# Antibody Fv variants against methylated-DNA--[protein]-cysteine S-methyltransferase

Target, methylated-DNA--[protein]-cysteine S-methyltransferase: MANEIVYGFAETPFGTIIVARTIDGICDLQFLGWNRMEVIHELASHWGVYTPTTQNDLMADTVKRVIFDEYDHPLKLDLQGTDFQKKVWSELLKVKKGETLSYQELAERIDQPKAVRAVASAVAENRIAMLVPCHRIIHKDGTTGEYHWGRELKKQLLEWEKKTVDNA

Starting Fv, numbered sequentially along each chain: VH: EVQLVQSGAEVKKPGESLKISCKGSGYSFEFNGIGWVRQMPGKGLEWMGIIYPFFNRIRYSPSFQGQVTISADKSITTAYLQWSSLKASDTAMYYCARVGKRIRADYWGQGTLVTVSS VL: DIVMTQTPLSSPVTLGQPASISCRSSQSYEGDYVLPLISWLQQRPGQPPRLLIYDVSNRFSGVPDRFSGSGAGTDFTLKISRVEAEDVGVYYCMQDFNPLFTFGGGTKVEIK

Folding the sequences together gives this model.
């Protein structure tokens, strides 16, 4: 495992994000709200074994543009978690902008139809907003459900994605 | 075709208010930003700020924060640049430019000359 | 904020000869995850700016192929392979780093 981490800040239409990467790829992407310092502290604590740490806001801006401005720039992901979590997150990567799945459908896609609660827990534990599109997983009845960075933000992201696809 | 059409030239006195306009057509106004650029006589280009109409988000360059107001009316696809009290130093050419998702500053208005003389 | 420094300030050129304009940024656009968002604008006398090059090297629609852009890191270049009379004007580099855009100081291209 690489011991270097690079992080940076970028402004998005939905607020400021902090982005982090290892040598293997993007490992963290979080929306910053009123609790900005708590998010920064948690990120520093979580990745604290990595040295050296370097700030590069141009890196974060590039990531923001791939996500929100549709720039075609390849980004690698460094998915760090249990084998089960990585299986869930890898399946999330297949859910396209403007599409949604239920938690039950996601469980079925990973061949674990009885593990819906564990799937929901893995979805909630995603550290990489947008690039691992956990916001696209909703309840079967069509309600949005919870989101690590706030239910209202999830609604806004889904509406923006739907309108973007409809206007393409 | 994408077009940005600005309001006509203005001659004003210090202390007067002013609102100039930039009407966009030929594209989805809501999903593209509009930026304002000042060019003082004989000088280069300066970003003043930008509005993203879909998000209702405005960002000002620090030197222009509090000096001007940027706004938009989506129903008539028009962006505005506004002063509450003009100064002689506001004499300049003002351009609007479209800020697309993929390509930035890709289309420009014809410019609005603002002359403020005491 | 990122500062863009252009050289030369003035570039008198004989018709049909090449011209080269340099732009240096105060911050490096290097690394696996950095997209160099450098553009070039042309402003002919009495006209608004127009986009020539975006993303360092991509020609905008309708721009003649005698215009080309290149560069990496802190150093970026606009080249005109054969200057024509219509190329007279001021050229600006522009960086597009969120949340602010900044321009270079401009380079005047004129015919000797």
């Amino acid at each position: 495992m690489a011991n270097e981490i690079v992080y940076g800040f970028a402004e998005t239409p939905f607020g400021t994000i902090i982005v982090a990467r290892t040598i293997d790829g993007i490992c963290d992407l979080q929306f910053l709200g009123w609790n900005r310092m708590e998010v920064i502290h948690e990120l520093a604590s979580h990745w604290g074994v990595y040295t050296p740490t370097t700030q590069n806001d141009l890196m974060a801006d590039t990531v923001k543009r791939v996500i929100f401005d549709e720039y075609d720039h390849p980004l690698k992901l460094d998915l760090q978690g249990t084998d089960f979590q990585k299986k869930v997150w890898s399946e999330l990567l297949k859910v396209k902008k403007g599409e949604t799945l239920s938690y039950q459908e996601l469980a079925e896609r990973i061949d674990q139809p009885k593990a819906v609660r564990a799937v929901a827990s893995a979805v909630a534990e995603n550290r990489i907003a947008m690039l691992v599109p956990c916001h696209r997983i909703i309840h079967k009845d069509g309600t949005t459900g919870e989101y690590h960075w706030g239910r209202e933000l999830k609604k806004q992201l889904l509406e923006w994605e739907k309108k973007t696809v409809d206007n393409a | 075709e994408v077009q940005l059409v600005q309001s006509g030239a203005e001659v004003k006195k210090p202390g007067e208010s002013l609102k100039i306009s930039c009407k966009g057509s030929g594209y989805s106004f809501e999903f593209n930003g509009i930026g304002w650029v000042r060019q003082m006589p004989g000088k280069g280009l300066e970003w003043m700020g930008i509005i993203y109409p879909f998000f209702n988000r405005i960002r000002y360059s620090p030197s222009f924060q509090g000096q001007v107001t940027i706004s938009a009316d989506k129903s008539i696809t028009t962006a505005y640049l506004q002063w509450s009290s003009l100064k002689a130093s506001d004499t300049a050419m003002y351009y609007c430019a479209r800020v697309g998702k993929r390509i930035r500053a890709d289309y420009w208005g014809q410019g609005t000359l603002v002359t403020v003389s005491s | 904020d990122i500062v863009m420094t252009q050289t030369p300030l003035s570039s008198p050129v004989t018709l049909g000869q090449p011209a080269s304009i340099s732009c240096r940024s105060s911050q490096s656009y290097e690394g696996d995850y950095v997209l160099p968002l450098i553009s070039w604008l042309q402003q002919r006398p009495g006209q608004p700016p127009r986009l020539l090059i975006y993303d360092v090297s991509n020609r905008f629609s309708g721009v003649p192929d005698r215009f080309s852009g290149s560069g990496a890191g802190t150093d970026f270049t606009l080249k005109i392979s054969r200057v024509e009379a219509e190329d007279v004007g001021v050229y600006y580099c522009m960086q597009d780093f969120n949340p602010l855009f900044t321009f270079g100081g401009g380079t005047k291209v004129e015919i000797k």

All structures and binding effects described here are computed, not measured.

## VH CDR2 and the VL loops

Round 1 combines VH p.Phe54Tyr with VL p.Asp96Tyr. VH Phe54 rests against target Trp160 and Lys163, while VL Asp96 makes a salt bridge and a backbone hydrogen bond with target Arg65. The variant is predicted to bind far more weakly than the starting design, which remains the baseline. No reliable pose emerges. Losing the charge pair is a plausible cause, but neither substitution is tested alone.

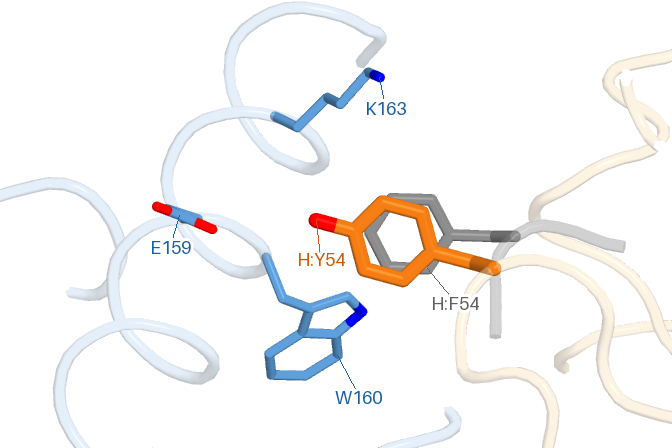
VH p.Phe54Tyr (old side chain gray, new orange) is shown with target Glu159, Trp160 and Lys163 (blue). These views use one predicted model apiece and draw its polar contacts as dashes; the description keeps to bonds found in a majority of the models.

Round 2 tests VL p.Val34Met, where valine touches Leu58 and Met59 on a target helix. By the model's reckoning, this variant is a weaker binder than the baseline and is dropped. Its placement is uncertain; the longer, flexible methionine may fit this surface less well than compact valine.

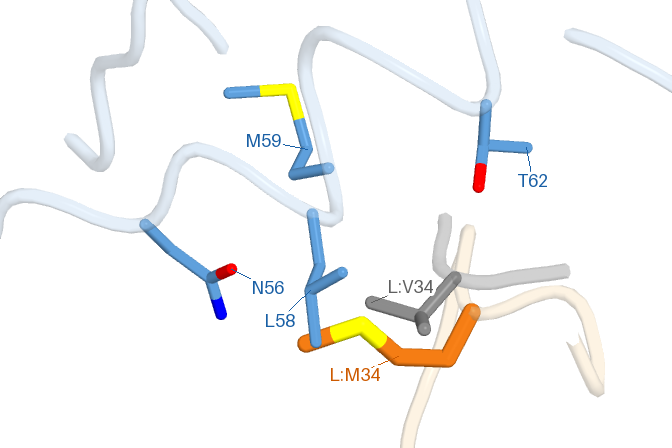
VL p.Val34Met is shown with target Leu58, Met59 and Thr62.

Round 3 introduces VH p.Arg57Trp. The arginine lies against target Pro13 and hydrogen-bonds to its backbone. The variant's predicted hold on the target is far stronger, and it becomes the baseline. Tryptophan spans target Glu11, Thr12 and Pro13, suggesting that its broad ring covers this strand-to-loop junction better. Elsewhere, the VL Asn98 backbone gains a hydrogen bond to target Asp61, and VH Arg104 no longer sits close to the similarly charged target Lys64.

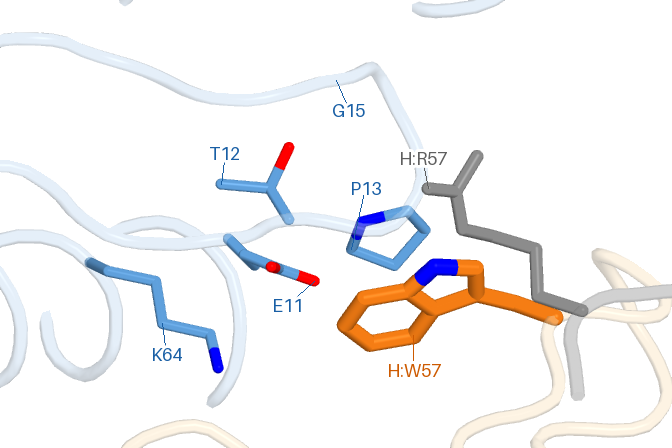
VH p.Arg57Trp is shown with target Glu11, Thr12, Pro13 and Lys64.

Round 4, VH p.Trp57Lys, replaces the ring covering target Glu11 to Pro13. Afterward, the computed affinity is much lower, so tryptophan stays. Lysine retains only the contact with target Pro13, probably because a slender chain offers less packing surface.

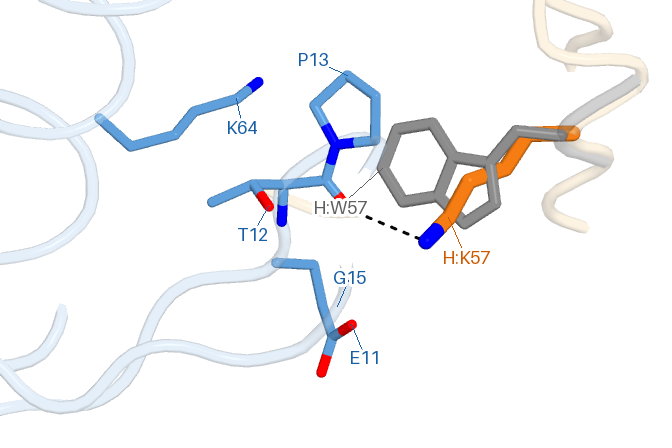
VH p.Trp57Lys is shown with target Glu11, Thr12 and Pro13.

Round 5 tests VL p.Asp32Glu, at a residue that only grazes target Arg21. With this substitution, predicted affinity stays about where it was, and the baseline is kept. The glutamate forms a salt bridge with target Lys76 and a backbone hydrogen bond to target His73, while VL Tyr33 loses its hydrogen bond to target Thr62. The gains and loss may cancel.

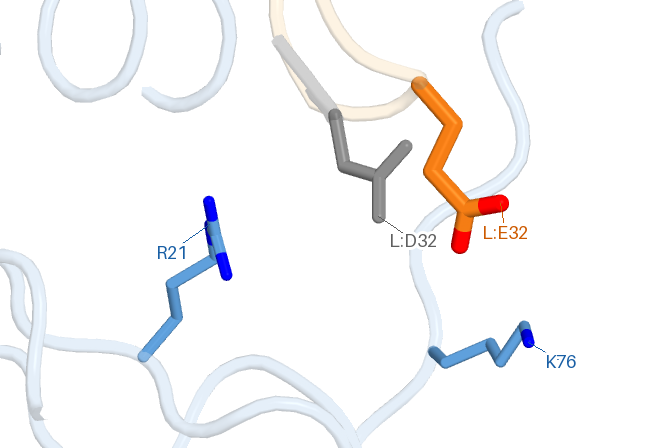
VL p.Asp32Glu is shown with target Arg21 and Lys76.

## Around target Pro13 and Tyr71

Round 6 pairs VH p.Trp57Arg with VH p.Arg102Lys. The outgoing residues contact target Glu11 to Pro13 and target Tyr71, respectively. The variant is expected to bind more weakly than the baseline and is set aside. VH Arg57 forms a salt bridge with target Glu11 and a hydrogen bond to the target Thr12 backbone, but VH Lys102 scarcely reaches the target, and VL Asn98 loses two hydrogen bonds. The new polar contacts apparently cannot offset the combined losses.

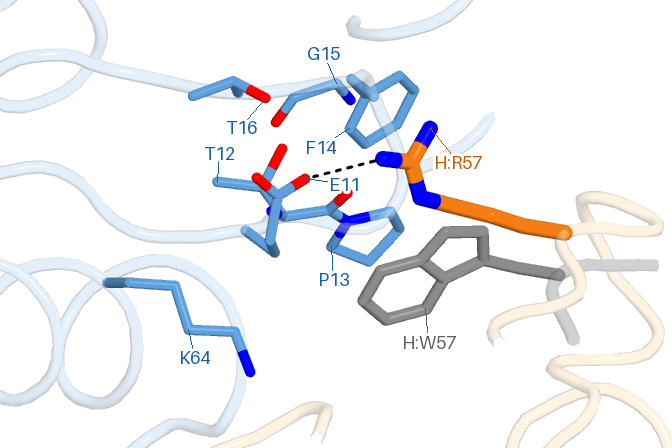
VH p.Trp57Arg is shown with target Glu11, Thr12, Pro13 and Gly15.

Round 7 combines VH p.Phe31Leu and VH p.Trp57Tyr. The phenylalanine meets target Lys163 and Asn167, and the tryptophan covers target Glu11 to Pro13. The model rates this variant a far weaker binder, leaving the baseline in place. It yields no dependable structure. Both side chains shrink, which may cost packing, but their effects cannot be separated.

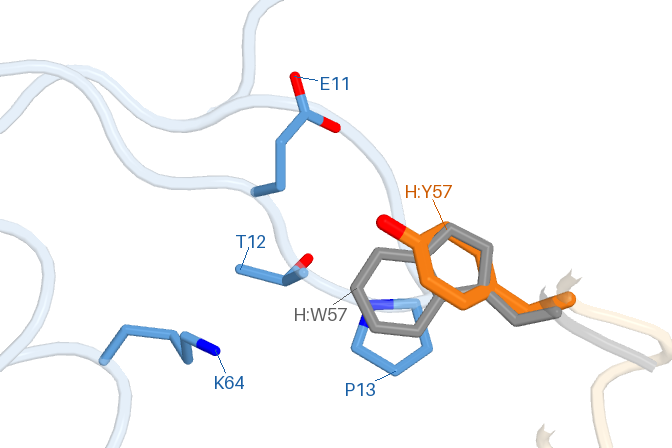
VH p.Trp57Tyr is shown with target Glu11, Thr12 and Pro13.

Round 8 introduces VL p.Val34Trp and VL p.Asp55Ile. The valine touches target Leu58 and Met59; the aspartate contacts and hydrogen-bonds to target Tyr71. The modelled hold on the target is far weaker, and neither substitution is kept. Without a trustworthy pose, explanations are tentative: isoleucine cannot form a side-chain hydrogen bond, and tryptophan, like methionine, may be too large for VL position 34.

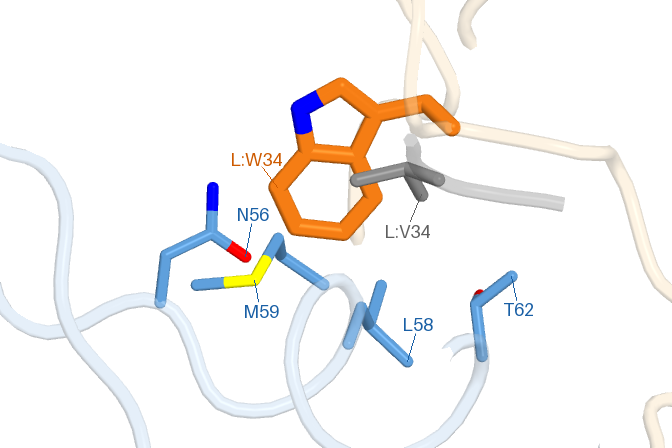
VL p.Val34Trp is shown with target Leu58, Met59 and Thr62.

## The target's C-terminal helix and VL CDR3

Round 9 pairs VH p.Phe31Tyr with VH p.Phe55Ile. VH Phe31 lies against target Lys163 and Asn167, while VH Phe55 bridges target Pro13, Phe14 and Trp160. After these substitutions, predicted affinity is much lower, and the baseline stands. The tyrosine hydrogen-bonds to target Asn167 but leaves Lys163, and the isoleucine reaches only target Pro13. Lost aromatic packing probably contributes, as may two hydrogen bonds lost by VL Asn98.

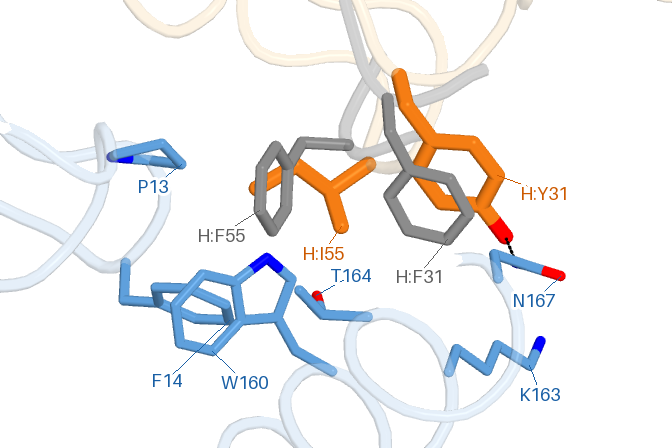
VH p.Phe31Tyr and VH p.Phe55Ile are shown with target Pro13, Phe14, Trp160, Lys163 and Asn167.

Round 10 tests VH p.Phe55Leu with VL p.Asp96Tyr, replacing that same bridging ring and the acidic partner of target Arg65. With this pair, computed affinity falls sharply, and the variant is dropped. The complex cannot be modelled confidently, but removing either the ring or the salt bridge could account for the decline.

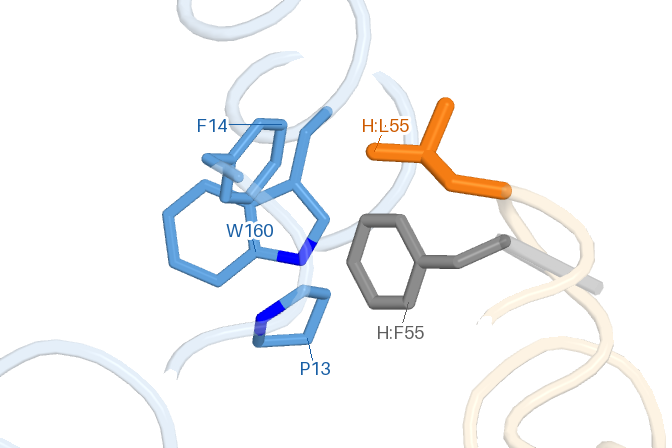
VH p.Phe55Leu is shown with target Pro13, Phe14 and Trp160.

Round 11 combines VH p.Phe31Leu and VL p.Pro99Asp. The phenylalanine contacts target Lys163 and Asn167, whereas the proline merely brushes target Glu11. The variant is predicted to bind more strongly, and both substitutions enter the baseline. Leucine preserves both helix contacts, and aspartate forms salt bridges with target Lys64 and Arg65. VH Glu30 also pairs with target Lys163, although VL Asp55 loses contact with target Tyr71. Better charge complementarity is a likely reason, but neither substitution is isolated.

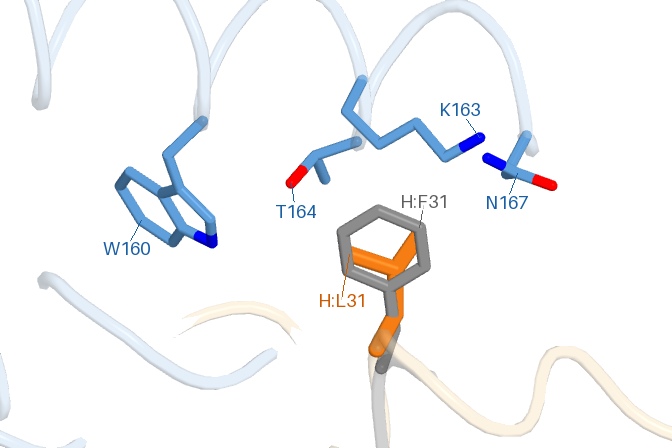
VH p.Phe31Leu is shown with target Trp160, Lys163 and Asn167.

## Around target Glu11 and Trp160

Round 12 pairs VH p.Phe54Tyr with VL p.Asn98Asp. The phenylalanine touches target Trp160 and Lys163; the asparagine hydrogen-bonds to target Lys64, the target Glu11 backbone and, through its own backbone, target Asp61. By the model's estimate, the variant is a far weaker binder and is not retained. No reliable pose is available, but a new negative charge near two acidic target residues may be repelled.

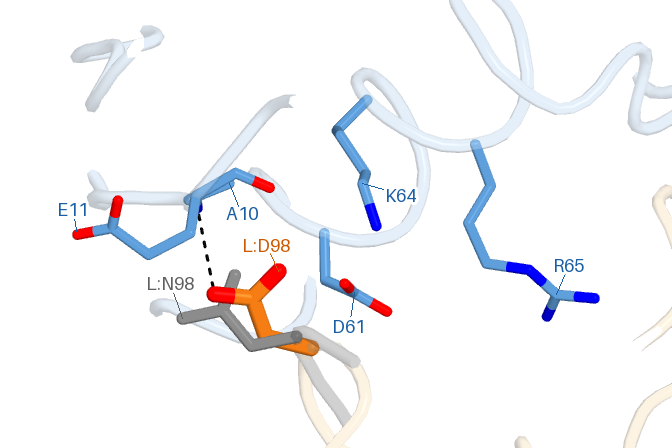
VL p.Asn98Asp is shown with target Glu11, Asp61 and Lys64.

Round 13 tests VH p.Arg59Tyr, where arginine leans on target Glu11. In this variant, the predicted hold on the target is weaker, so arginine stays. Tyrosine touches the same residue, and the small packing shifts elsewhere do not clearly explain the result. A positive charge near the glutamate may help.

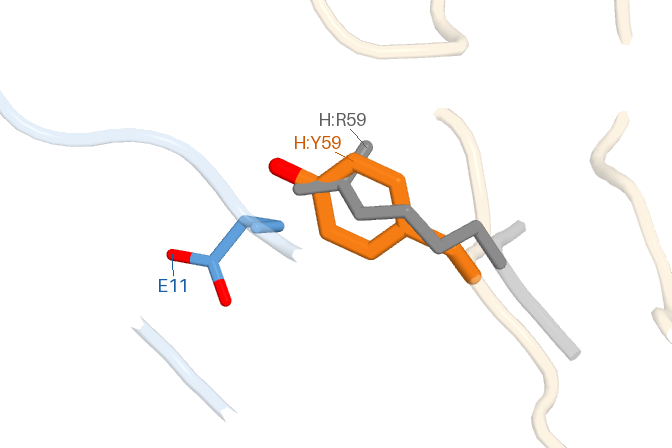
VH p.Arg59Tyr is shown with target Glu11.

Round 14 combines VH p.Phe54Tyr and VH p.Arg102Lys. The phenylalanine rests on target Trp160 and Lys163, and the arginine backbone hydrogen-bonds to target Tyr71. After these substitutions, computed affinity is higher, and both are carried forward. Those contacts persist, and the lysine adds packing against target Glu70, whose charge may suit it. Neither substitution can be credited alone, and each also appears in less favorable combinations.

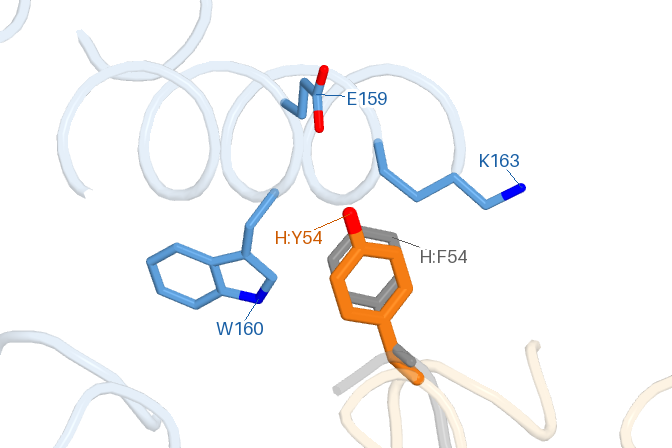
VH p.Phe54Tyr is shown with target Glu159, Trp160 and Lys163.

## The whole interface

The best design carries VH p.Phe31Leu, p.Phe54Tyr, p.Arg57Trp and p.Arg102Lys, together with VL p.Pro99Asp. It is predicted to bind far more strongly than the starting Fv, through a confidently modelled interface.

Final Fv: VH: EVQLVQSGAEVKKPGESLKISCKGSGYSFELNGIGWVRQMPGKGLEWMGIIYPYFNWIRYSPSFQGQVTISADKSITTAYLQWSSLKASDTAMYYCARVGKKIRADYWGQGTLVTVSS VL: DIVMTQTPLSSPVTLGQPASISCRSSQSYEGDYVLPLISWLQQRPGQPPRLLIYDVSNRFSGVPDRFSGSGAGTDFTLKISRVEAEDVGVYYCMQDFNDLFTFGGGTKVEIK

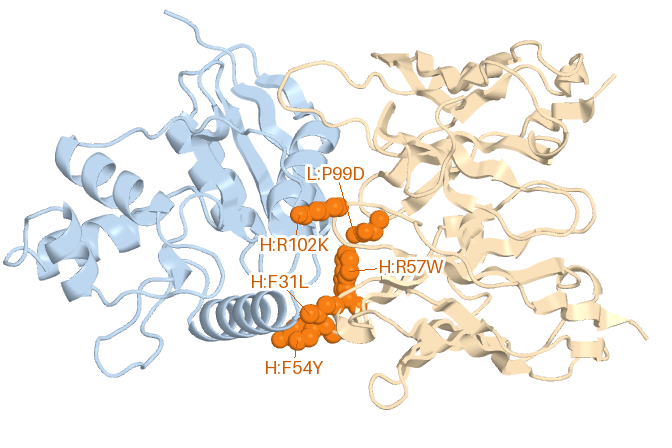
The final complex shows the target in pale blue, the binder in pale orange and side chains differing from the start as orange spheres.

The predictions favor broad aromatic side chains around target Pro13 and Trp160: most clearly tryptophan at VH 57, and probably phenylalanine at VH 55. Leucine at VH 31 and tyrosine at VH 54 can maintain packing on the target's C-terminal helix. Charge matching also appears favored, with VL Asp96 and Asp99 facing the target's Lys64–Arg65 patch, and VH Lys101, Lys102 and Arg104 facing its Asp69–Glu70 patch. Compact valine suits VL 34, and arginine is preferred to tyrosine at VH 59.

The predictions argue against flexible basic residues at VH 57 and larger residues at VL 34. On the less certain evidence of paired substitutions, they also disfavor aliphatic residues at VH 55, tyrosine at VL 96 and aspartate in place of the neutral, hydrogen-bonding VL Asn98.